Interviewer: The target is an HMA domain-containing protein from Bacillota: MTVINVEGMHCEKCVERIEKAMNEAGLDYKVSLADKTVEIDGCEHCVKTAMEILDDLGFDGEIEA

The starting binder is an antibody Fv: VH: QVQLVQSGAEVKKPGASVKVSCKASGYNFLLRAIHWVRQAPGQGLEWVGWIYPGADITFYAQKFRGRVTMTRDTSISTAYMELSRLRSDDTAVYYCARLRRIVSPRDGFYWGRGTLVTVSS VL: QAVLTQPPSVSGAPGQRVTISCTGSSSNIGAGKYVHWYQQLPGTAPKLLIYGNNKRASGVPDRFSGSKSGTSASLAITGLQAEDEADYYCQSRGPYDPSYVFGGGTQLTVL

This is the structural model for those sequences.
């Protein structure tokens, strides 16, 4: 699991947009609005795809070490 | 190779609407946002909005809200921008583009050749 | 409204160095948001030059460079060539705002 911090994720509509896009991409993920995180289960390609999706939707993603 | 192929030039009268198309190829249309940017003659670039085709998510610049609608047809990998209640200052070249924030330039930047929309009486 | 201000024009002789400024605000460039630069040759669509403040796009010569400090960004071109004559635009985003803002553009003339 790779944790991506998404500070711009402020509301349920943000979560819904992220989930809809991640689902269309076929990613295995978990979104936490409380923690402002998106967790990705998968390889480096899956994490890169997730980061590109977040970027396209206007979110700043930051991979947690 | 990524290509964004736009529809041909249009001439419209004030008060009409125009719908410009942008057919994408060479990448997964569902997974990348398409932006629309216009440029009036002799002027700079003006961002209009974006659509994320896979999830049908849109965001419009405040100036265009209420007049612009961005849609897509995923079966033919084509994005559309419709601008209504046209006026003469909407005369511009309208580009579709893939734009980037920061992550990687290899997958980021492609522009259509532009569609000239002329609004005149 | 977020505005990116560029000089309308700059000029230089072949071989010289020119800079093009892009001045924003505390809500975009000053908030650590990235600045990108585009080159637009006459009659063509824009193309990426610099992304992420200072990284060159594929195929862009080393004589193009970008920097950012405070609320401003700068594009520098050294060893100026006739082919560099074009319009140049900066672009940035605001915090948590998916909107995009372009600078007004700078016309570079090579004398």
């Amino acid at each position: 699991m790779t944790v991506i911090n998404v500070e711009g994720m402020h509301c349920e509509k943000c979560v819904e947009r992220i989930e809809k896009a991640m689902n269309e991409a076929g990613l295995d993920y978990k979104v936490s609005l409380a923690d402002k995180t998106v967790e990705i289960d998968g390889c480096e390609h899956c994490v890169k795809t997730a980061m590109e999706i977040l970027d396209d939707l206007g979110f700043d993603g930051e991979i947690e070490a | 190779q990524v290509q964004l192929v736009q529809s041909g030039a249009e001439v419209k009268k004030p008060g009409a609407s125009v719908k410009v198309s942008c057919k994408a190829s060479g990448y997964n249309f569902l997974l990348r946002a398409i932006h629309w940017v216009r440029q009036a003659p002799g002027q700079g670039l003006e961002w209009v909005g974006w659509i994320y085709p896979g999830a049908d998510i849109t965001f419009y610049a405040q100036k265009f809200r209420g007049r612009v609608t961005m849609t897509r047809d995923t079966s033919i990998s084509t994005a559309y921008m419709e601008l209504s209640r046209l006026r003469s200052d909407d005369t511009a070249v309208y580009y579709c583009a893939r734009l980037r924030r920061i992550v990687s330039p290899r997958d980021g930047f492609y522009w259509g050749r532009g569609t000239l929309v002329t609004v005149s009486s | 409204q977020a505005v990116l201000t560029q000089p309308p024009s700059v000029s230089g002789a072949p071989g010289q160095r020119v800079t093009i400024s892009c001045t924003g605000s505390s809500s975009n460039i000053g908030a650590g948001k990235y600045v990108h630069w585009y080159q637009q040759l006459p009659g063509t669509a824009p193309k990426l030059l610099i992304y992420g403040n200072n990284k060159r796009a594929s195929g862009v010569p080393d004589r193009f460079s970008g920097s950012k400090s405070g609320t401003s960004a700068s594009l520098a071109i050294t060893g100026l060539q006739a082919e560099d004559e074009a319009d140049y635009y900066c672009q940035s985003r605001g915090p948590y705002d998916p909107s995009y803002v372009f600078g007004g553009g700078t016309q570079l003339t090579v004398l």

Where do they meet?

Designer: On a mostly helical surface, where target A21 and L57 offer nonpolar contact, R17 and K20 are basic, and E24, E52, D55, D56 and D60 are acidic. Antibody residues carry HC or LC for heavy or light chain, numbered sequentially along each chain; unprefixed residues are the target's. Every structure and effect on binding here comes from computation, not experiment.

Interviewer: In the first round, would HC R32L + HC Y52L + HC V103I make a stronger or a weaker candidate?

Designer: Far weaker, the prediction suggests. In the starting design, HC R32 forms a salt bridge with D56, and HC Y52 rests against A21, D56 and L57; HC V103 has no stable partner. The variant cannot be placed reliably, perhaps because the leucines supply neither the charge nor the broad ring. The start remains the running best.

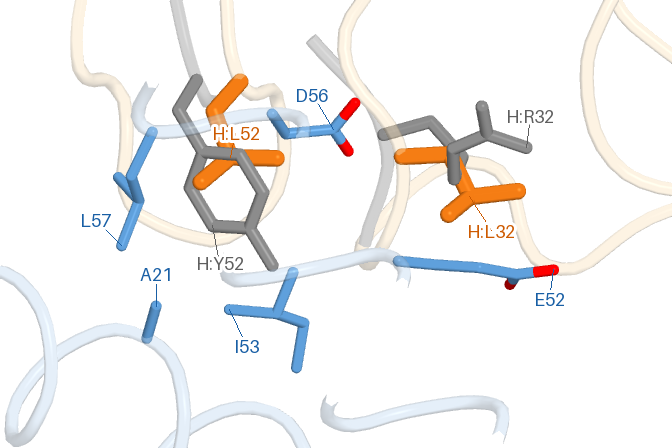
HC Y52L and HC R32L near target A21, D56 and L57, with old side chains gray, new ones orange and target residues blue. Throughout, dashed lines are the polar contacts of just the one model drawn; a bond that most other predictions lack is treated as absent in the text.

Interviewer: True or false: HC W50L would boost affinity.

Designer: False; predicted affinity goes down. HC W50, in CDR-H2, lies against L57, and without it the binding geometry is uncertain. Leucine is also hydrophobic, but probably too small to cover the same surface.

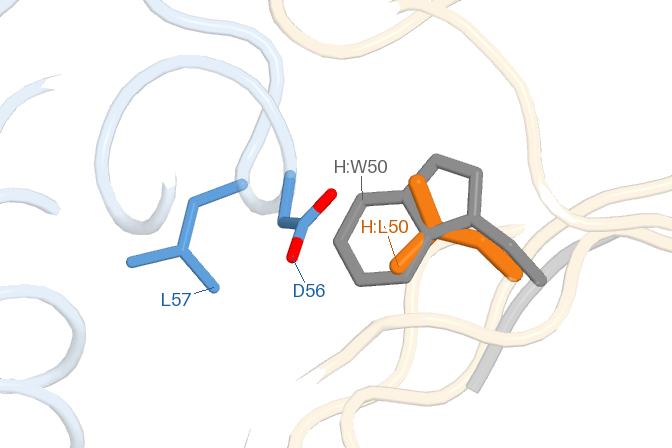
HC W50L beside target D56 and L57.

Interviewer: Predict the effect of HC D107N on complex formation.

Designer: It is predicted to leave it about unchanged, so the swap is not kept. HC D107 in CDR-H3 sits near the similarly charged E52. Asparagine removes that pairing without finding a partner, which suggests the repulsion costs little.

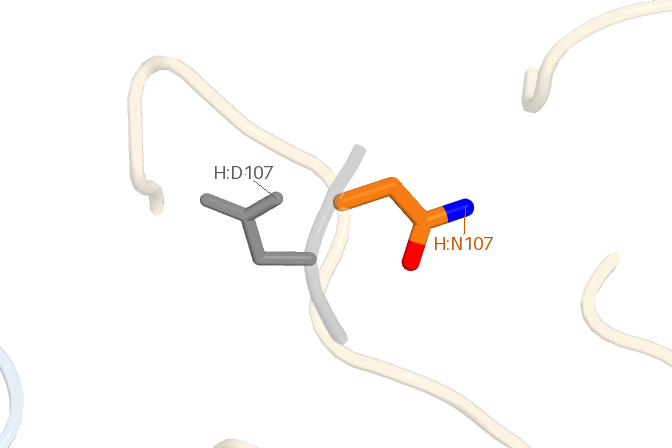
HC D107N, with the old binder laid onto the new pose and no target residue close enough to draw.

Interviewer: Does HC A33I + HC R100E + LC R93S improve, impair or maintain binding?

Designer: It likely impairs it badly, with no dependable complex predicted. HC A33 nestles against D56 and hydrogen-bonds to it through the backbone, so isoleucine may crowd it. HC R100E turns a salt-bridge partner of D55 into a like charge, while LC R93 has no regular contact to lose. The three effects cannot be separated.

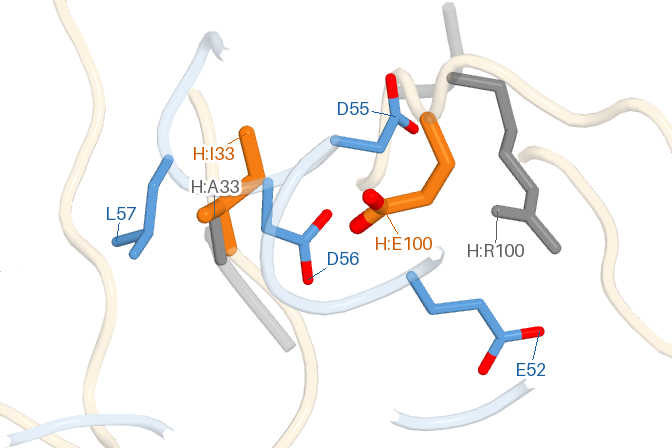
HC R100E and HC A33I laid onto the earlier pose, near target E52, D55 and D56.

Interviewer: Is HC R32Y + HC G54D + LC R93Y predicted to bind more strongly?

Designer: No, far more weakly, and its placement is unclear. Tyrosine cannot replace the salt bridge from HC R32 to D56. HC G54 only grazes E24, and aspartate would bring both bulk and negative charge beside that acid. Either could contribute.

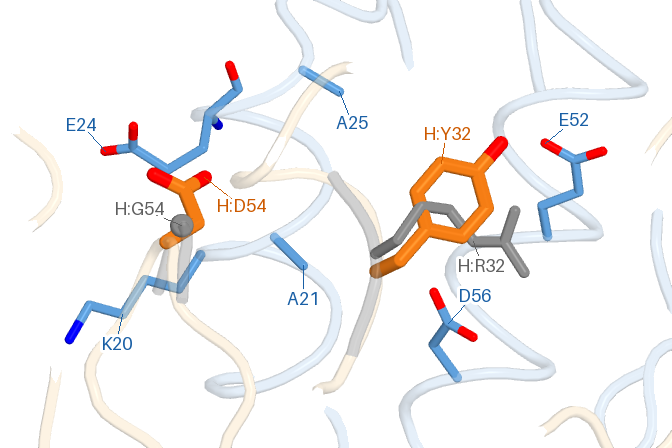
HC R32Y and HC G54D laid onto the earlier pose, near target K20, E24 and D56.

Interviewer: Would LC P98N be a stronger or a weaker candidate?

Designer: Neither; it is modelled as about equivalent. The CDR-L3 proline just brushes L57 and G58, whereas asparagine hydrogen-bonds to R17 and the L57 backbone and leans on target F59. The antibody shifts and gains contacts elsewhere, but HC R101 loses D55 and D60, and HC Y52 loses D56. Gains and losses apparently cancel, and the start stays.

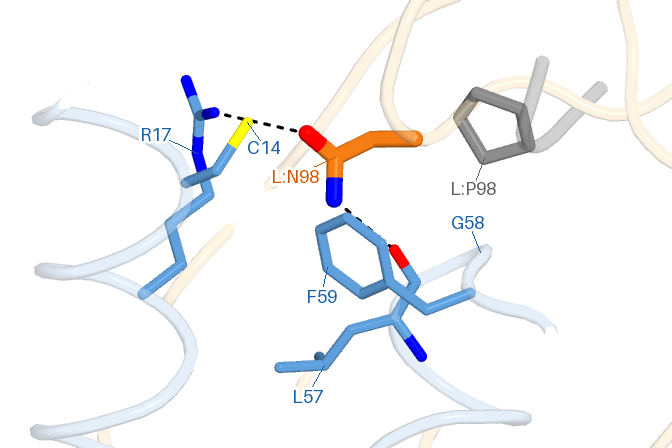
LC P98N among target R17, L57, G58 and F59.

Interviewer: True or false: HC A33R + LC I29S + LC R93P would raise affinity.

Designer: False; computed affinity falls sharply. Neither light-chain position holds the target beforehand, though proline could distort CDR-L3. Arginine at HC 33 complements the charge of D56 but may not fit where alanine does. With no trustworthy structure, both ideas are guesses.

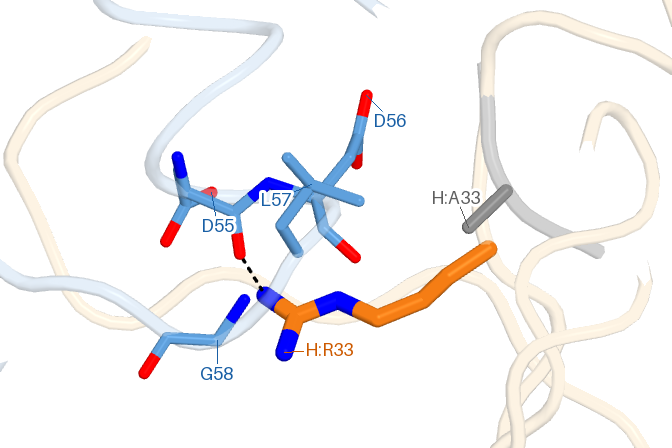
HC A33R near target D55, D56 and L57.

Interviewer: What does HC R32W + HC Y52H + HC R101K do to complex formation?

Designer: It is predicted to disfavour it, leaving no clear binding mode. HC R32 gives up its charge beside D56, and HC Y52 becomes smaller and more polar. HC R101 bonds to D55 through its backbone and pairs with D60; lysine keeps the charge but may lack the reach.

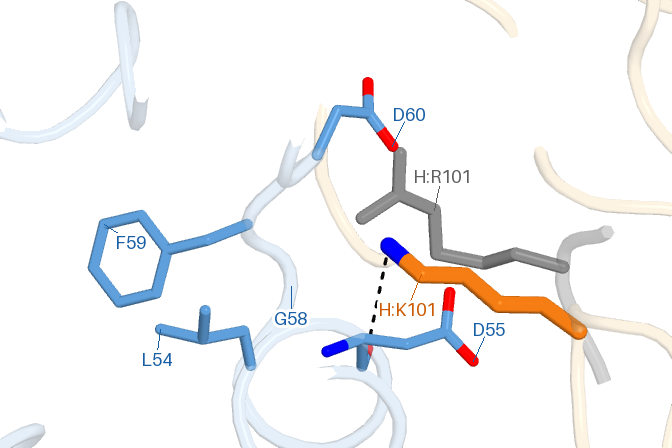
HC R101K near target D55, G58 and D60.

Interviewer: Estimate whether LC Y96G improves, impairs or maintains binding.

Designer: It likely maintains it, by the prediction. Neither tyrosine nor glycine engages the target consistently, so this CDR-L3 ring looks dispensable. The running best is unchanged.

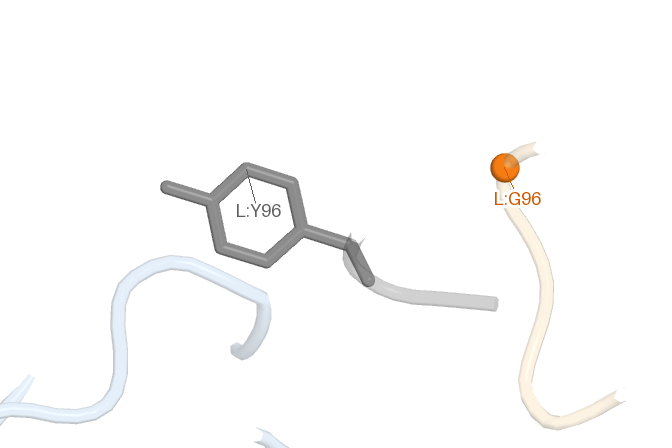
LC Y96G, with the old binder laid onto the new pose and no target residue within drawing range.

Interviewer: Is HC L31I + HC Y52T + LC Y96L expected to bind more strongly?

Designer: No, it is expected to bind much more weakly. HC L31 lies against E24 and A25, and isoleucine branches differently. Threonine probably cannot span A21, D56 and L57 as HC Y52 does. No reliable complex emerges, but since LC 96 tolerates glycine, suspicion falls on the heavy chain.

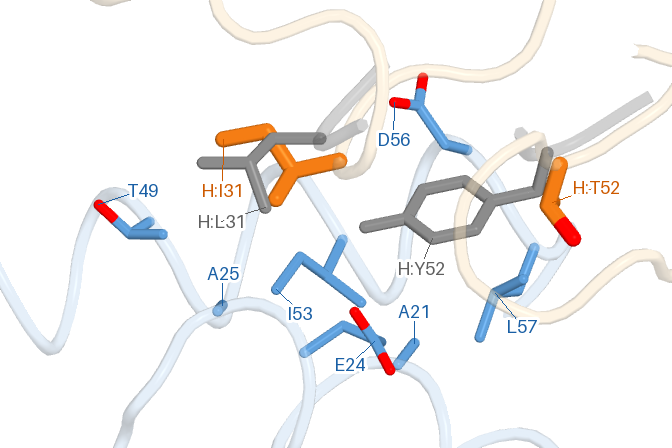
HC Y52T and HC L31I laid onto the earlier pose, near target A21, E24, A25 and L57.

Interviewer: Stronger or weaker with HC A55V + HC I102L + LC Y96S?

Designer: Neither; predicted binding is comparable, and the swaps are dropped. HC V55 still touches K20 but loses alanine's backbone hydrogen bond to it. HC L102 meets D55 more fully than isoleucine does, and LC S96 stays unengaged. It looks like an even trade.

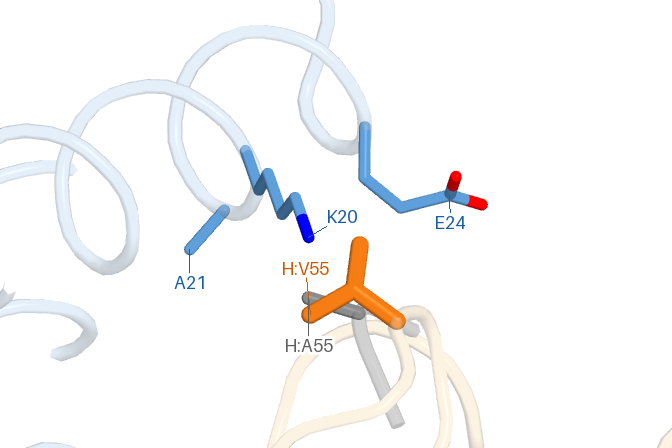
HC A55V beside target K20, A21 and E24.

Interviewer: True or false: HC G54E + HC R101Y + HC V103K would boost affinity.

Designer: False; modelled affinity drops steeply, and the docking is uncertain. Glutamate would face the acidic E24, and tyrosine removes the salt bridge from HC R101 to D60. A lysine at the previously unengaged HC 103 does not rescue the combination.

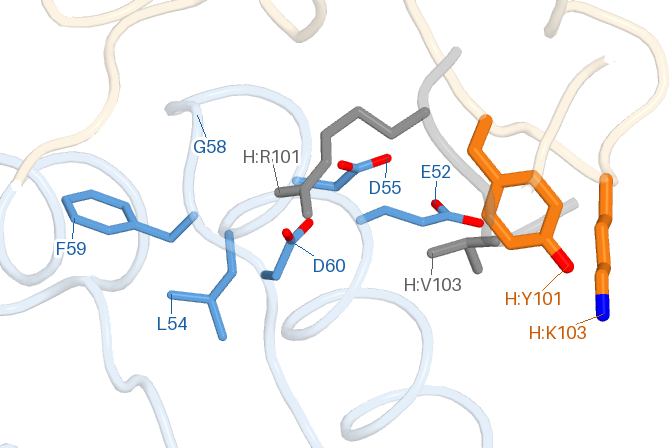
HC R101Y and HC V103K near target E52, D55 and D60.

Interviewer: Predict how HC L31E + HC A55V + LC Y96S affects complex formation.

Designer: It is predicted to be strongly disfavoured. The latter two swaps are tolerated alongside HC I102L, which points toward HC L31E. It puts an acid where leucine contacts E24 and A25, so repulsion is plausible, though no firm structure confirms it.

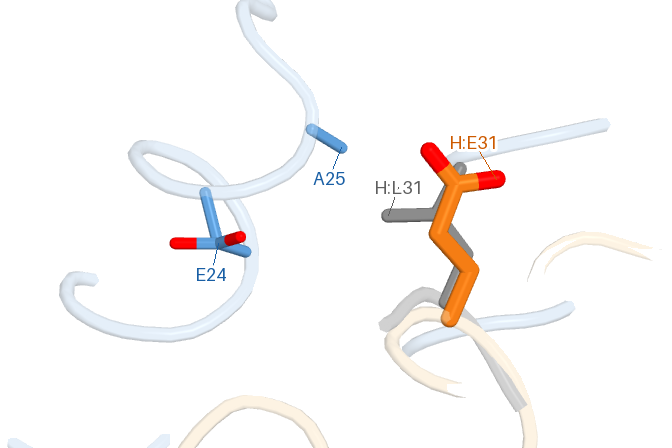
HC L31E beside target E24 and A25.

Interviewer: Does HC G54Y improve, impair or maintain binding?

Designer: It likely impairs it severely, with no convincing fit predicted. Glycine skims E24 and can adopt backbone angles that other residues resist. Since uncharged tyrosine fares poorly alone, limited room or loop shape may also matter in the aspartate and glutamate variants.

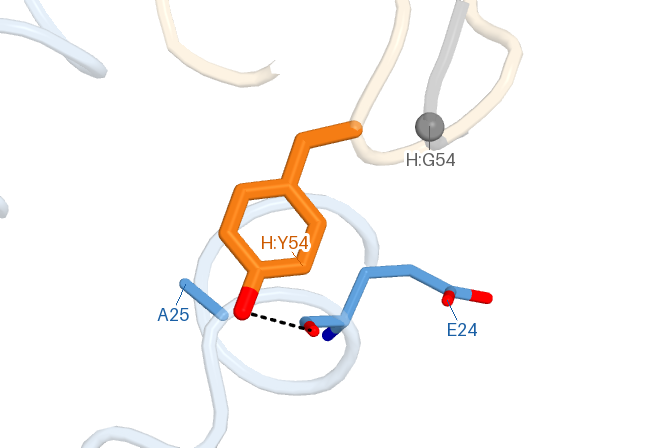
HC G54Y beside target E24 and A25.

Interviewer: Is HC A33S + LC R93K + LC P98S predicted to bind more strongly?

Designer: Yes, far more strongly, and it becomes the running best. HC S33 keeps alanine's contacts with D56 and adds a hydrogen bond to that residue's backbone. LC S98 turns proline's glancing touch into a hydrogen bond to the L57 backbone. LC K93, like the arginine, has no consistent contact in this complex.

Elsewhere, HC A55 gains E24 and HC I57 gains K20 and A21, while HC L31 loses A25. Small hydroxyl side chains may reach the target's backbone without crowding it, but no single swap can take the credit.

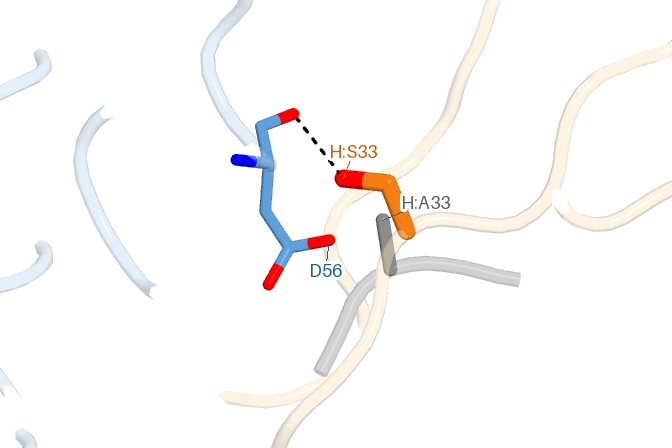
HC A33S beside target D56.

Interviewer: On that background, would HC W50R + HC Y52I + HC R101T be stronger or weaker?

Designer: Far weaker, by the prediction, so it is discarded. Both aromatic side chains against L57 disappear, as does the arginine touching D55, G58 and D60. Losing nonpolar cover and charge pairing together may explain why it finds no settled position.

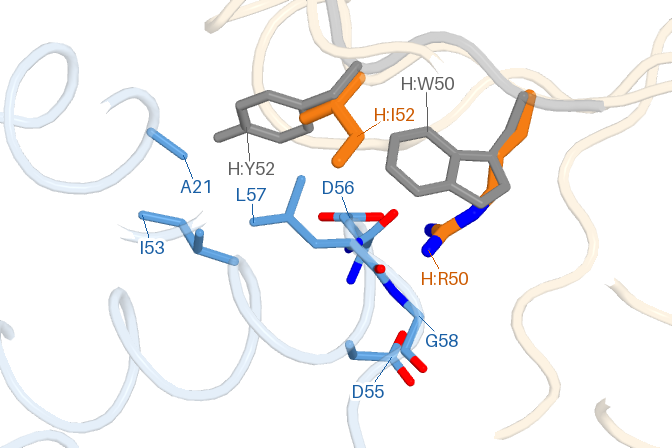
HC Y52I and HC W50R laid onto the earlier pose, near target A21, D56 and L57.

Interviewer: True or false: HC R100I would boost affinity.

Designer: True; predicted affinity rises greatly, and this is the new running best. Arginine forms salt bridges with E52 and D55, while isoleucine makes no lasting contact, so its own contacts don't explain the gain. Its neighbour HC R101, however, gives up its hydrogen bonds to D55 and G58 and settles against E52, D55 and D56. Removing one arginine may let CDR-H3 fit the acidic helix better.

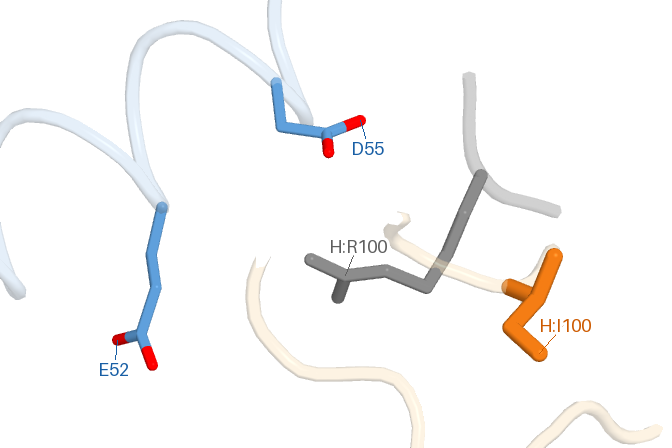
HC R100I near target E52 and D55.

Interviewer: Predict the effect of LC K93S on complex formation.

Designer: It is predicted to be strongly disfavoured, so lysine stays. In the running best, LC K93 now forms salt bridges with D55 and D60, hydrogen-bonds to the backbones of target D55 and F59, and lies against G58. Serine, short and neutral, keeps none of this. HC R101, HC S104 and LC Y100 also lose contacts, and new ones from LC D97 to target H10 and F59 apparently cannot compensate.

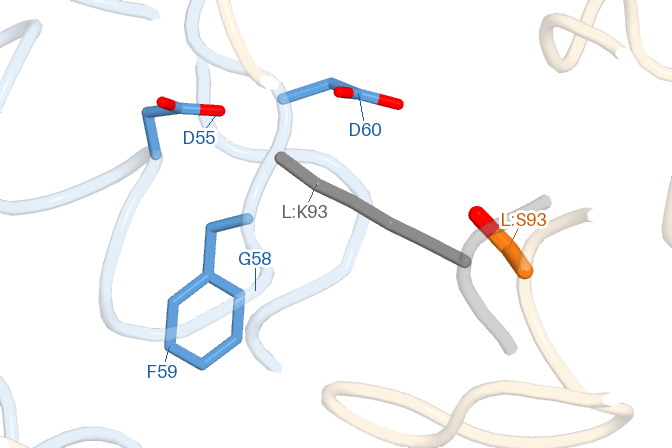
LC K93S near target D55, G58, F59 and D60.

Interviewer: Which design is best overall?

Designer: HC A33S + HC R100I + LC R93K + LC P98S, with a confidently modelled interface and predicted binding far better than the start's: VH: QVQLVQSGAEVKKPGASVKVSCKASGYNFLLRSIHWVRQAPGQGLEWVGWIYPGADITFYAQKFRGRVTMTRDTSISTAYMELSRLRSDDTAVYYCARLIRIVSPRDGFYWGRGTLVTVSS VL: QAVLTQPPSVSGAPGQRVTISCTGSSSNIGAGKYVHWYQQLPGTAPKLLIYGNNKRASGVPDRFSGSKSGTSASLAITGLQAEDEADYYCQSKGPYDSSYVFGGGTQLTVL

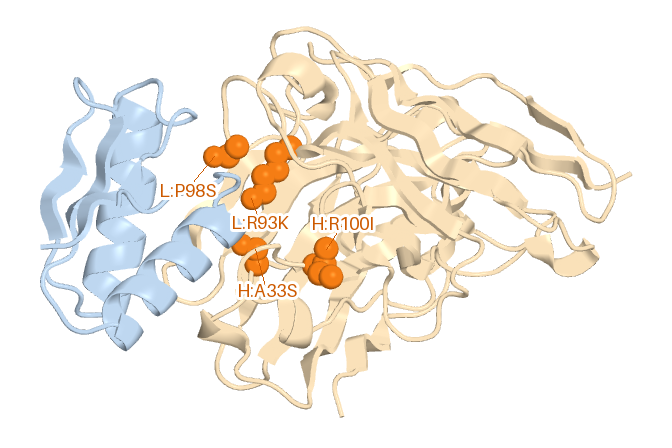
The whole final complex, target pale blue and binder pale orange, with side chains that differ from the start as orange spheres.

Interviewer: What does this target want from a binder?

Designer: The predictions favour well-placed positive charges: HC R32 at D56, HC R101 at E52 and D56, and LC K93 between D55 and D60. More charge is not always better, since isoleucine is preferred to arginine at HC 100. They also favour large aromatics at HC 50 and HC 52 against L57, and, as part of a combination, small serines at HC 33 and LC 98 that bond to the D56 and L57 backbones.

They argue against replacing HC G54 or shortening LC K93 to a neutral residue and, less directly, against bulk at HC 33 or an acid at HC 31 beside E24. LC 96 and HC 107 appear to leave room for change.